The starting design was a nanobody modelled against a largely helical surface of a periplasmic protein from Neisseriaceae, with all three CDR loops touching the target. Every structure and outcome described here came from computation rather than experiment.

Target: MENAVFAVLKPYFVPHFLSVFLLVYSSLIYAAPVSSMQLDDFHPNCDVRQLGLTQSQQNSLRKIRSEYRQAADKAYRKTVRSDRTRRQTIIKILSGNMFDQNAARDYVENRYLPNMDFAVDELAIQYRFYQLLNDRQRQQWLATCLR

Starting nanobody: EVQLVESGGGLVQPGGSLRLSCAASGFSIIYYYSIHWVRRAPGKGEELVARITVRYGTTYYADSVKGRFTISADISKNTAYLQMNSLRVEDTAVYYCARGPGLEFLVRGISDLDHWGQGTLVTVSS

The two are predicted to dock like this:
Amino acid sequence: MENAVFAVLKPYFVPHFLSVFLLVYSSLIYAAPVSSMQLDDFHPNCDVRQLGLTQSQQNSLRKIRSEYRQAADKAYRKTVRSDRTRRQTIIKILSGNMFDQNAARDYVENRYLPNMDFAVDELAIQYRFYQLLNDRQRQQWLATCLR
Amino acid sequence: EVQLVESGGGLVQPGGSLRLSCAASGFSIIYYYSIHWVRRAPGKGEELVARITVRYGTTYYADSVKGRFTISADISKNTAYLQMNSLRVEDTAVYYCARGPGLEFLVRGISDLDHWGQGTLVTVSS
Repeated sequence: MENAVFAVLKPYFVPHFLSVFLLVYSSLIYAAPVSSMQLDDFHPNCDVRQLGLTQSQQNSLRKIRSEYRQAADKAYRKTVRSDRTRRQTIIKILSGNMFDQNAARDYVENRYLPNMDFAVDELAIQYRFYQLLNDRQRQQWLATCLR
Repeated sequence: EVQLVESGGGLVQPGGSLRLSCAASGFSIIYYYSIHWVRRAPGKGEELVARITVRYGTTYYADSVKGRFTISADISKNTAYLQMNSLRVEDTAVYYCARGPGLEFLVRGISDLDHWGQGTLVTVSS
């Protein structure tokens, strides 16, 4: 229980939060609730099986999965590289005689850029999948998966 | 250099509990991939038991285990877990941890998973 990332939630929430938000909070044990730059335009549990994909479309999905893996591996390597210097960069910013606005901006951009680039790659994957679909499948996909 | 290492299998009586671990290295479970538990019982094919996609905060469970099994992840250890409660004899199987894409619609079945652990045996018997 002491592994909860946020030990204090109460200072700035309205009292009506008493049970509802805290119950949602307790389910977060940060198996999941890591802040994420994910696009929330699509429902997370969309089931592609209901589209009735043809054999050719299913074969094309295999290539799209490979492209996803390549994008994911690239983003991971960028994140690891960026994280390697994270502590040193923060300490340098905090220890300066004056707040260096440019150094701070560069740090924030480098922290988020790999996730932003990956979000674009995720959207490109959604595009390639959508292009595989015929008009009926597209209508069904948008109706069930696009928020 | 992507690796998945399962642990926590063993012998347990019906009604008992067991917790499996899947330690990942070479990739991050919080950003870009989903983690799946797949089991192979004697005389049966492979069954997707559970999936967690940490990036989207979503889980999936097979009907045969809903309400008894819980999948979770510990980000700081880059490890996924399968808590198995109210175990039955039919849960006896080799349990595998496997990796898939974080976009869940890309995974239609276990053949779409790209990295597998070695498996850990779970035996439920009196």

Numbering runs sequentially along each chain, without an antibody scheme. CDR1 lay against the target helix carrying A72 and Y76, CDR2 reached target Q38 and E122, and CDR3 spread across target R65, Y68 and F129. Each candidate was built on, and compared with, the best design so far, called the baseline.

When S28G/G102I was introduced, the predicted verdict for binding was little change. Binder G28 nearly lost touch with target Y76, while I102 kept the backbone hydrogen bond to target Y68 and added packing against it. The starting design remained the baseline.

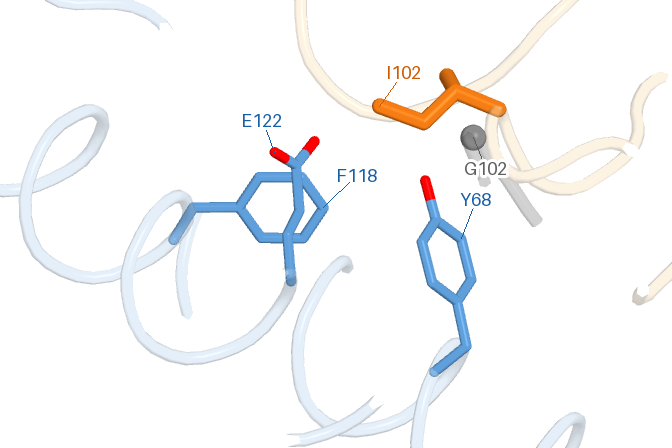
G102I is shown near target Y68, F118 and E122, with the old side chain gray, the new one orange and target residues blue. Each close-up shows one of several predicted models, with close polar atoms joined by dashes; the text follows the consensus of the predictions, so the two can differ.

Against the target, V54P/R108E was predicted to rank about level with the baseline and was not kept. Binder position 54 made no consistent contact in either form. Binder R108 had touched target V48, Q58 and L61, close to the positive charge of target R65. Glutamate removed that like-charge pairing but retained only target V48, so gain and loss may have cancelled.

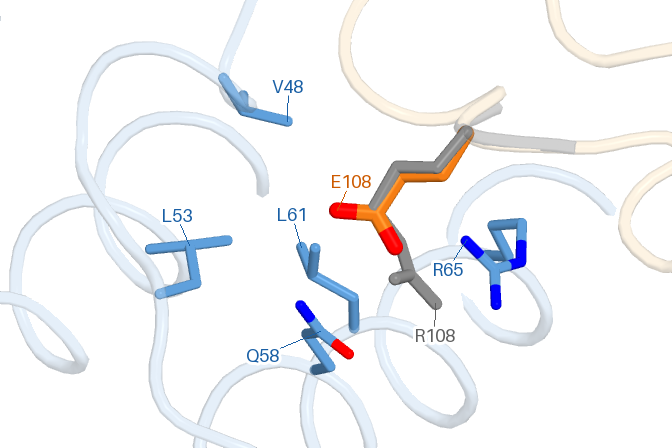
R108E is shown among target V48, Q58, L61 and R65.

The thing to know about F105L/L106V was that it greatly weakened the predicted interaction. Binder F105 had rested against target Q126, F129 and W141, and binder L106 against target R65 and Y68. The candidate could not be placed reliably, but two smaller side chains plausibly left these surfaces underfilled.

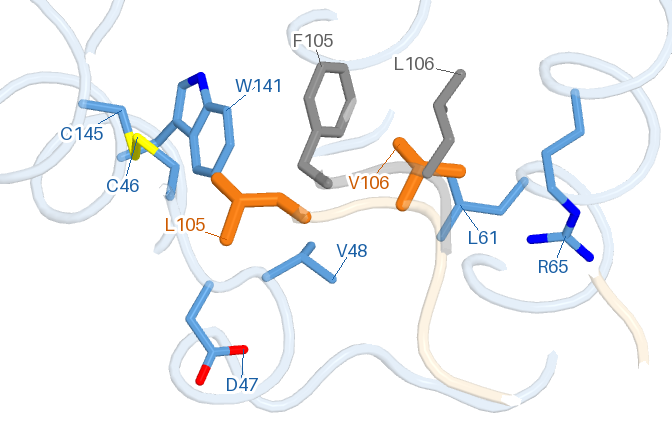
F105L/L106V is laid onto the earlier pose, near target V48, R65 and W141.

With Y31R/R55L in place, predicted binding hardly changed, and the baseline stood. Binder residue 31 moved from target T79 to N115, while L55 gave up arginine's salt bridge to target E122 and its packing against target F118. The contacts did not explain why those losses cost so little.

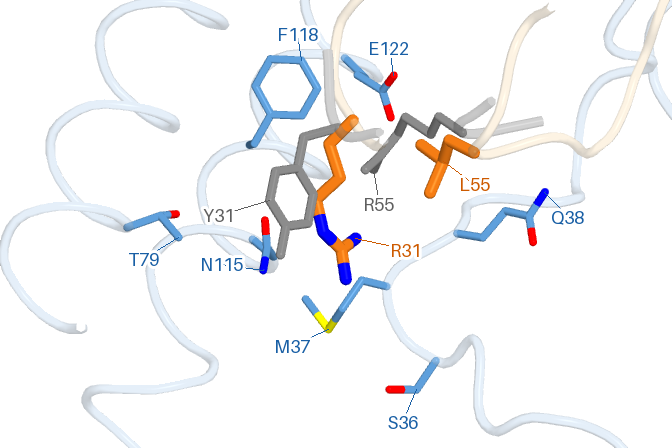
Y31R/R55L is shown with target Q38, T79, N115 and E122.

The computed interface for G26F/L106A ranked far below the baseline, with no dependable placement. Binder G26 had only grazed target Y76, whereas L106 had lain against target R65 and Y68. Alanine lacks most of leucine's hydrophobic bulk, making it the likelier cause, although the new phenylalanine could have contributed.

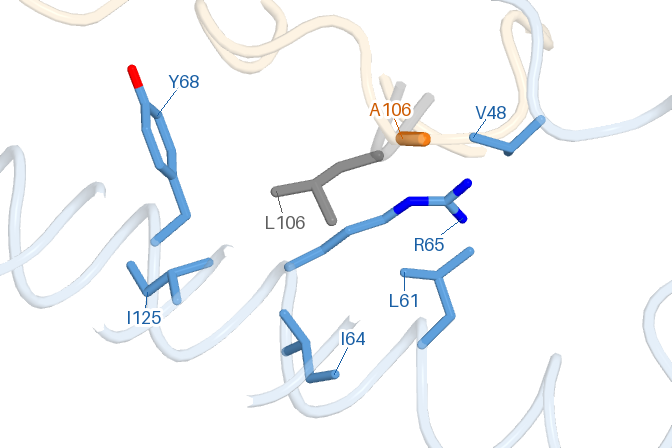
L106A is shown beside target I64, R65 and Y68.

Y32M/G102I sharply weakened the modelled interaction and left the pose uncertain. Binder Y32 had nestled among target A72, A75, Y76 and F118 and hydrogen-bonded to target T79 and N115. Methionine has neither the ring nor the hydroxyl for that role. Since G102I had been tolerated earlier, suspicion fell on the missing tyrosine.

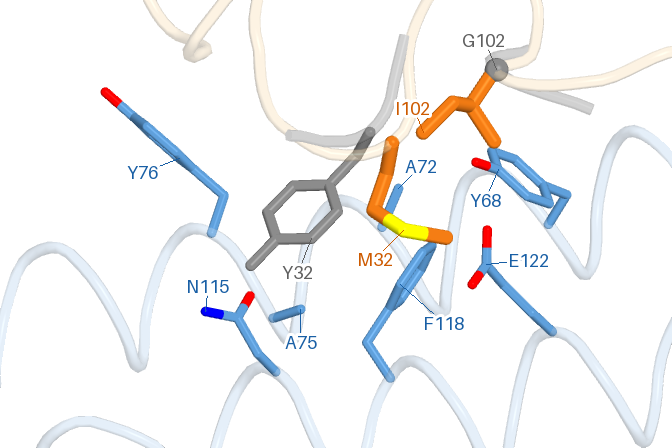
Y32M/G102I is laid onto the earlier pose, near target Y68, A72, Y76 and N115.

When P101W/F105L was introduced, the prediction was impaired binding, without a trustworthy pose. Tryptophan may have crowded target Y68, which binder P101 had touched, or leucine may have poorly replaced the ring facing target F129 and W141. The two effects could not be separated.

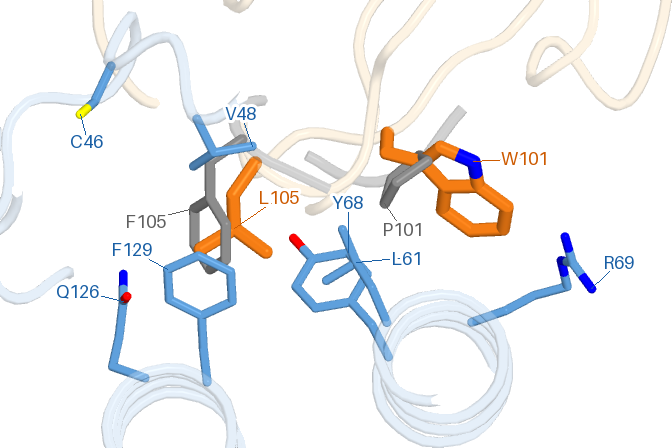
P101W/F105L is shown with target Y68, Q126 and F129.

Y32L/V54H ranked below the baseline in predicted binding, and its placement was also unresolved. Binder V54 had lacked a steady partner, so the loss of Y32 again seemed the better explanation. Leucine offers hydrophobic surface but no side-chain hydrogen bonds.

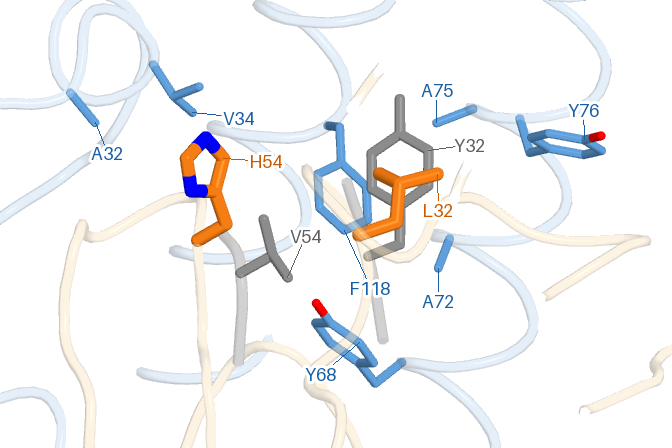
Y32L/V54H is shown near target V34, A72, Y76 and F118.

The main point about R55F/Y56R was that it strengthened the predicted interaction. The salt bridge to target E122 passed from binder position 55 to 56, where tyrosine had offered a hydrogen bond. Binder F55 settled against target V34 and Q38, and binder R51 gained a hydrogen bond to target N45. The loop may have benefited from dividing packing and charge pairing this way. Both substitutions entered the baseline.

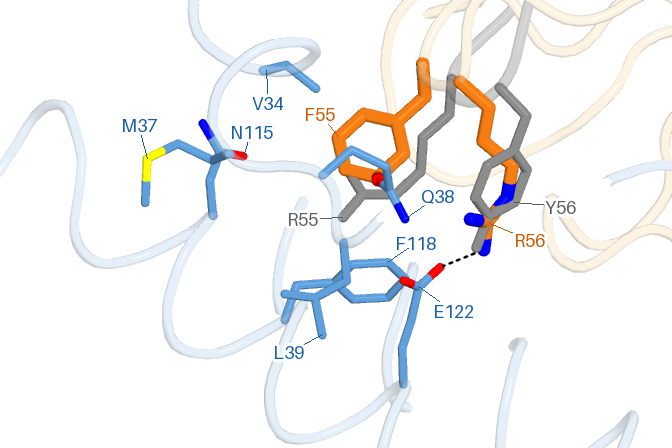
R55F/Y56R is shown with target V34, Q38 and E122.

Adding S28T/E104D left predicted binding much the same, and neither was retained. Binder T28 touched target Y76 as serine had, while D104 only brushed target P44 and N45, replacing a glutamate with no steady contact. Both substitutions largely preserved the original chemistry.

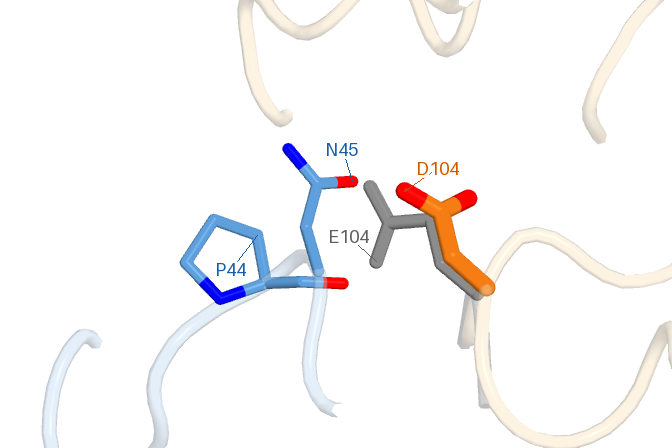
E104D is shown beside target P44 and N45.

The computed interface for F55I/R108P roughly matched the baseline, which stayed in place. In a shifted pose, binder residue 55 traded target V34 and Q38 for S35, and P108 abandoned arginine's contacts with target V48, Q58 and L61. Arginine's contacts may have been worth little once its proximity to target R65 was counted.

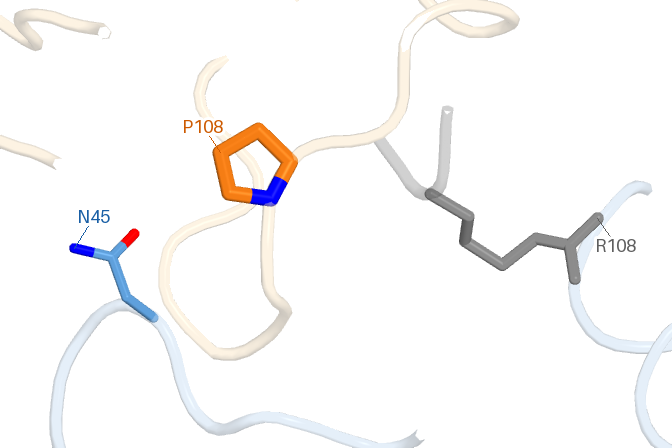
R108P is shown near target N45, with the old binder laid onto the new pose.

P101L/L103Y left the predicted strength of the interaction essentially alone and was set aside. Binder L101 extended its packing from target Y68 to R65 and R69, while Y103 added target Q126 and a hydrogen bond to the backbone of target E122. However, the pose shifted and binder Y32 and Y33 each lost a hydrogen bond, perhaps offsetting the gains.

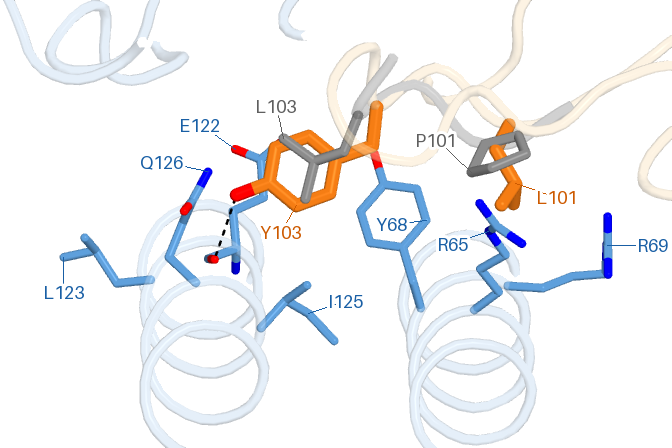
P101L/L103Y is shown among target R65, Y68, E122 and Q126.

When Y31F/F55R was introduced, predicted binding declined. Binder F31 lost tyrosine's contact with target T79. The restored binder R55 reclaimed its salt bridge to target E122, but R56 lost its own as the pose moved. The adjacent arginines may have competed for one carboxylate, though position 31 could also have mattered.

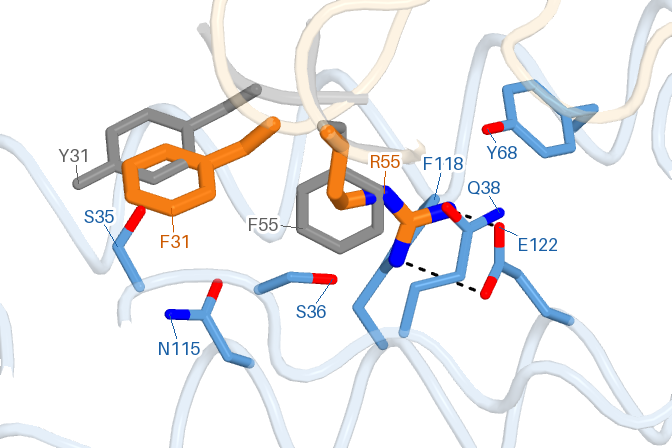
Y31F/F55R is shown with target Q38, F118 and E122.

Against the target, I30W/D112T was predicted to fare worse than the baseline. Binder residue 30 stayed marginal, while T112 still touched target R65 but could not form aspartate's salt bridge. The pose shifted, and binder R108 lost its hydrogen bond to target Q58 and its packing against target V48. The missing negative charge was the more plausible cause.

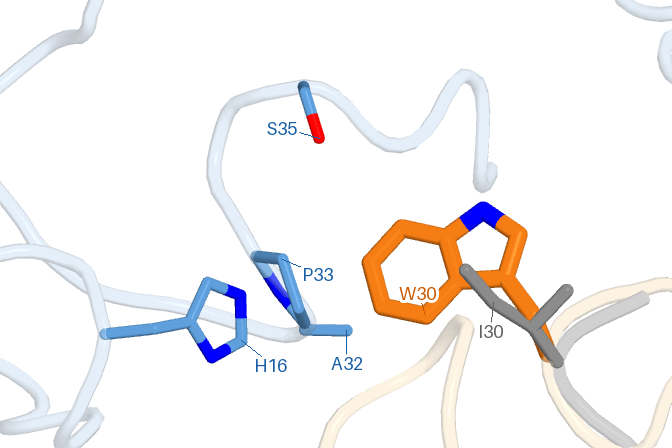
I30W is shown near target A32, P33 and S35.

The thing to note about G102I/L106D was that it severely weakened the modelled interaction, leaving no reliable pose. Aspartate put a short, charged group where binder L106 had packed against target R65 and Y68. Like the valine and alanine candidates, this suggested a need for leucine's nonpolar bulk, even beside a positive residue.

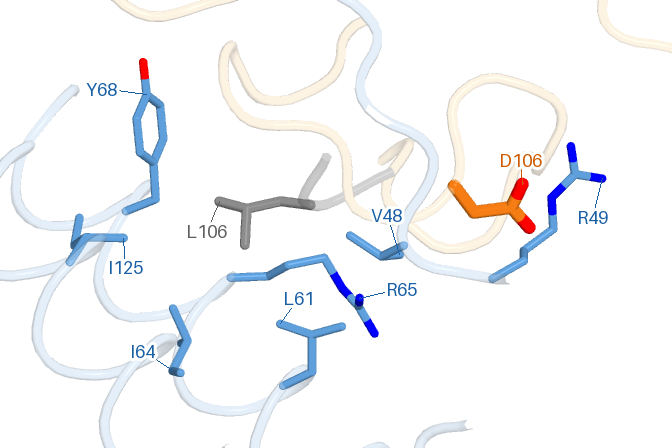
L106D is laid onto the earlier pose, among target I64, R65 and Y68.

With I29S/R108L introduced, the predicted verdict was a large improvement, and the pair joined the baseline. Binder L108 lay against target L53, Q58 and L61 without placing a positive charge near target R65. Since candidates with glutamate or proline there had only tied, hydrophobic fit probably mattered beyond charge removal. Yet binder S29 also gained packing against target Y76 in a shifted pose, where isoleucine had made no steady contact, so neither substitution earned sole credit.

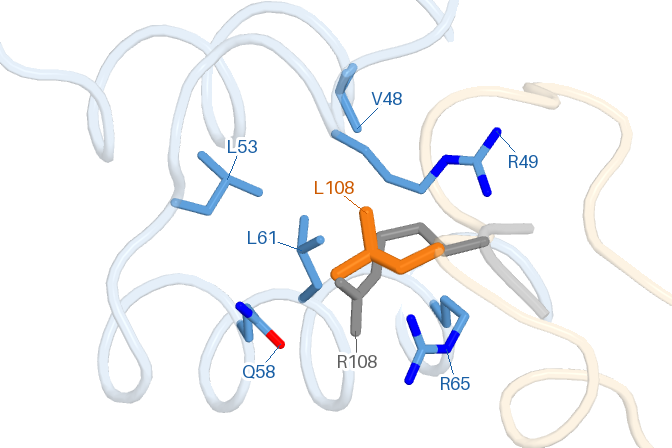
R108L is shown among target L53, Q58, L61 and R65.

The best design overall carried I29S/R55F/Y56R/R108L. Its predicted interface was confident and ranked far above that of the start.

Final nanobody: EVQLVESGGGLVQPGGSLRLSCAASGFSSIYYYSIHWVRRAPGKGEELVARITVFRGTTYYADSVKGRFTISADISKNTAYLQMNSLRVEDTAVYYCARGPGLEFLVLGISDLDHWGQGTLVTVSS

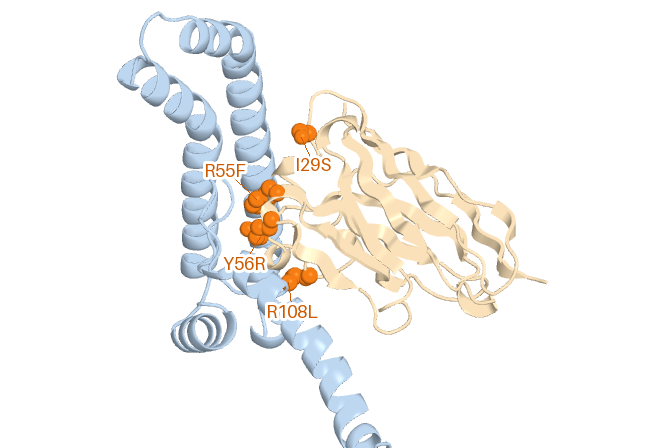
The whole final complex is shown with the target pale blue, the binder pale orange and side chains that differ from the start as orange spheres.

The predictions favored a binder built around tyrosine at 32, combining packing with hydrogen bonds to target T79 and N115, phenylalanine at 105 against target F129 and W141, and leucine at 106 against target R65 and Y68. Around that core, they favored aspartate at 112 for target R65, phenylalanine at 55 beside an arginine at 56 for target E122, and leucine at 108 near target L53 and L61, together with serine at 29. Because substitutions came in pairs, these individual roles remained inferences. The changes to avoid were replacing the rings at binder 32 or 105, shortening or charging 106, neutralizing 112, and placing arginines at both 55 and 56.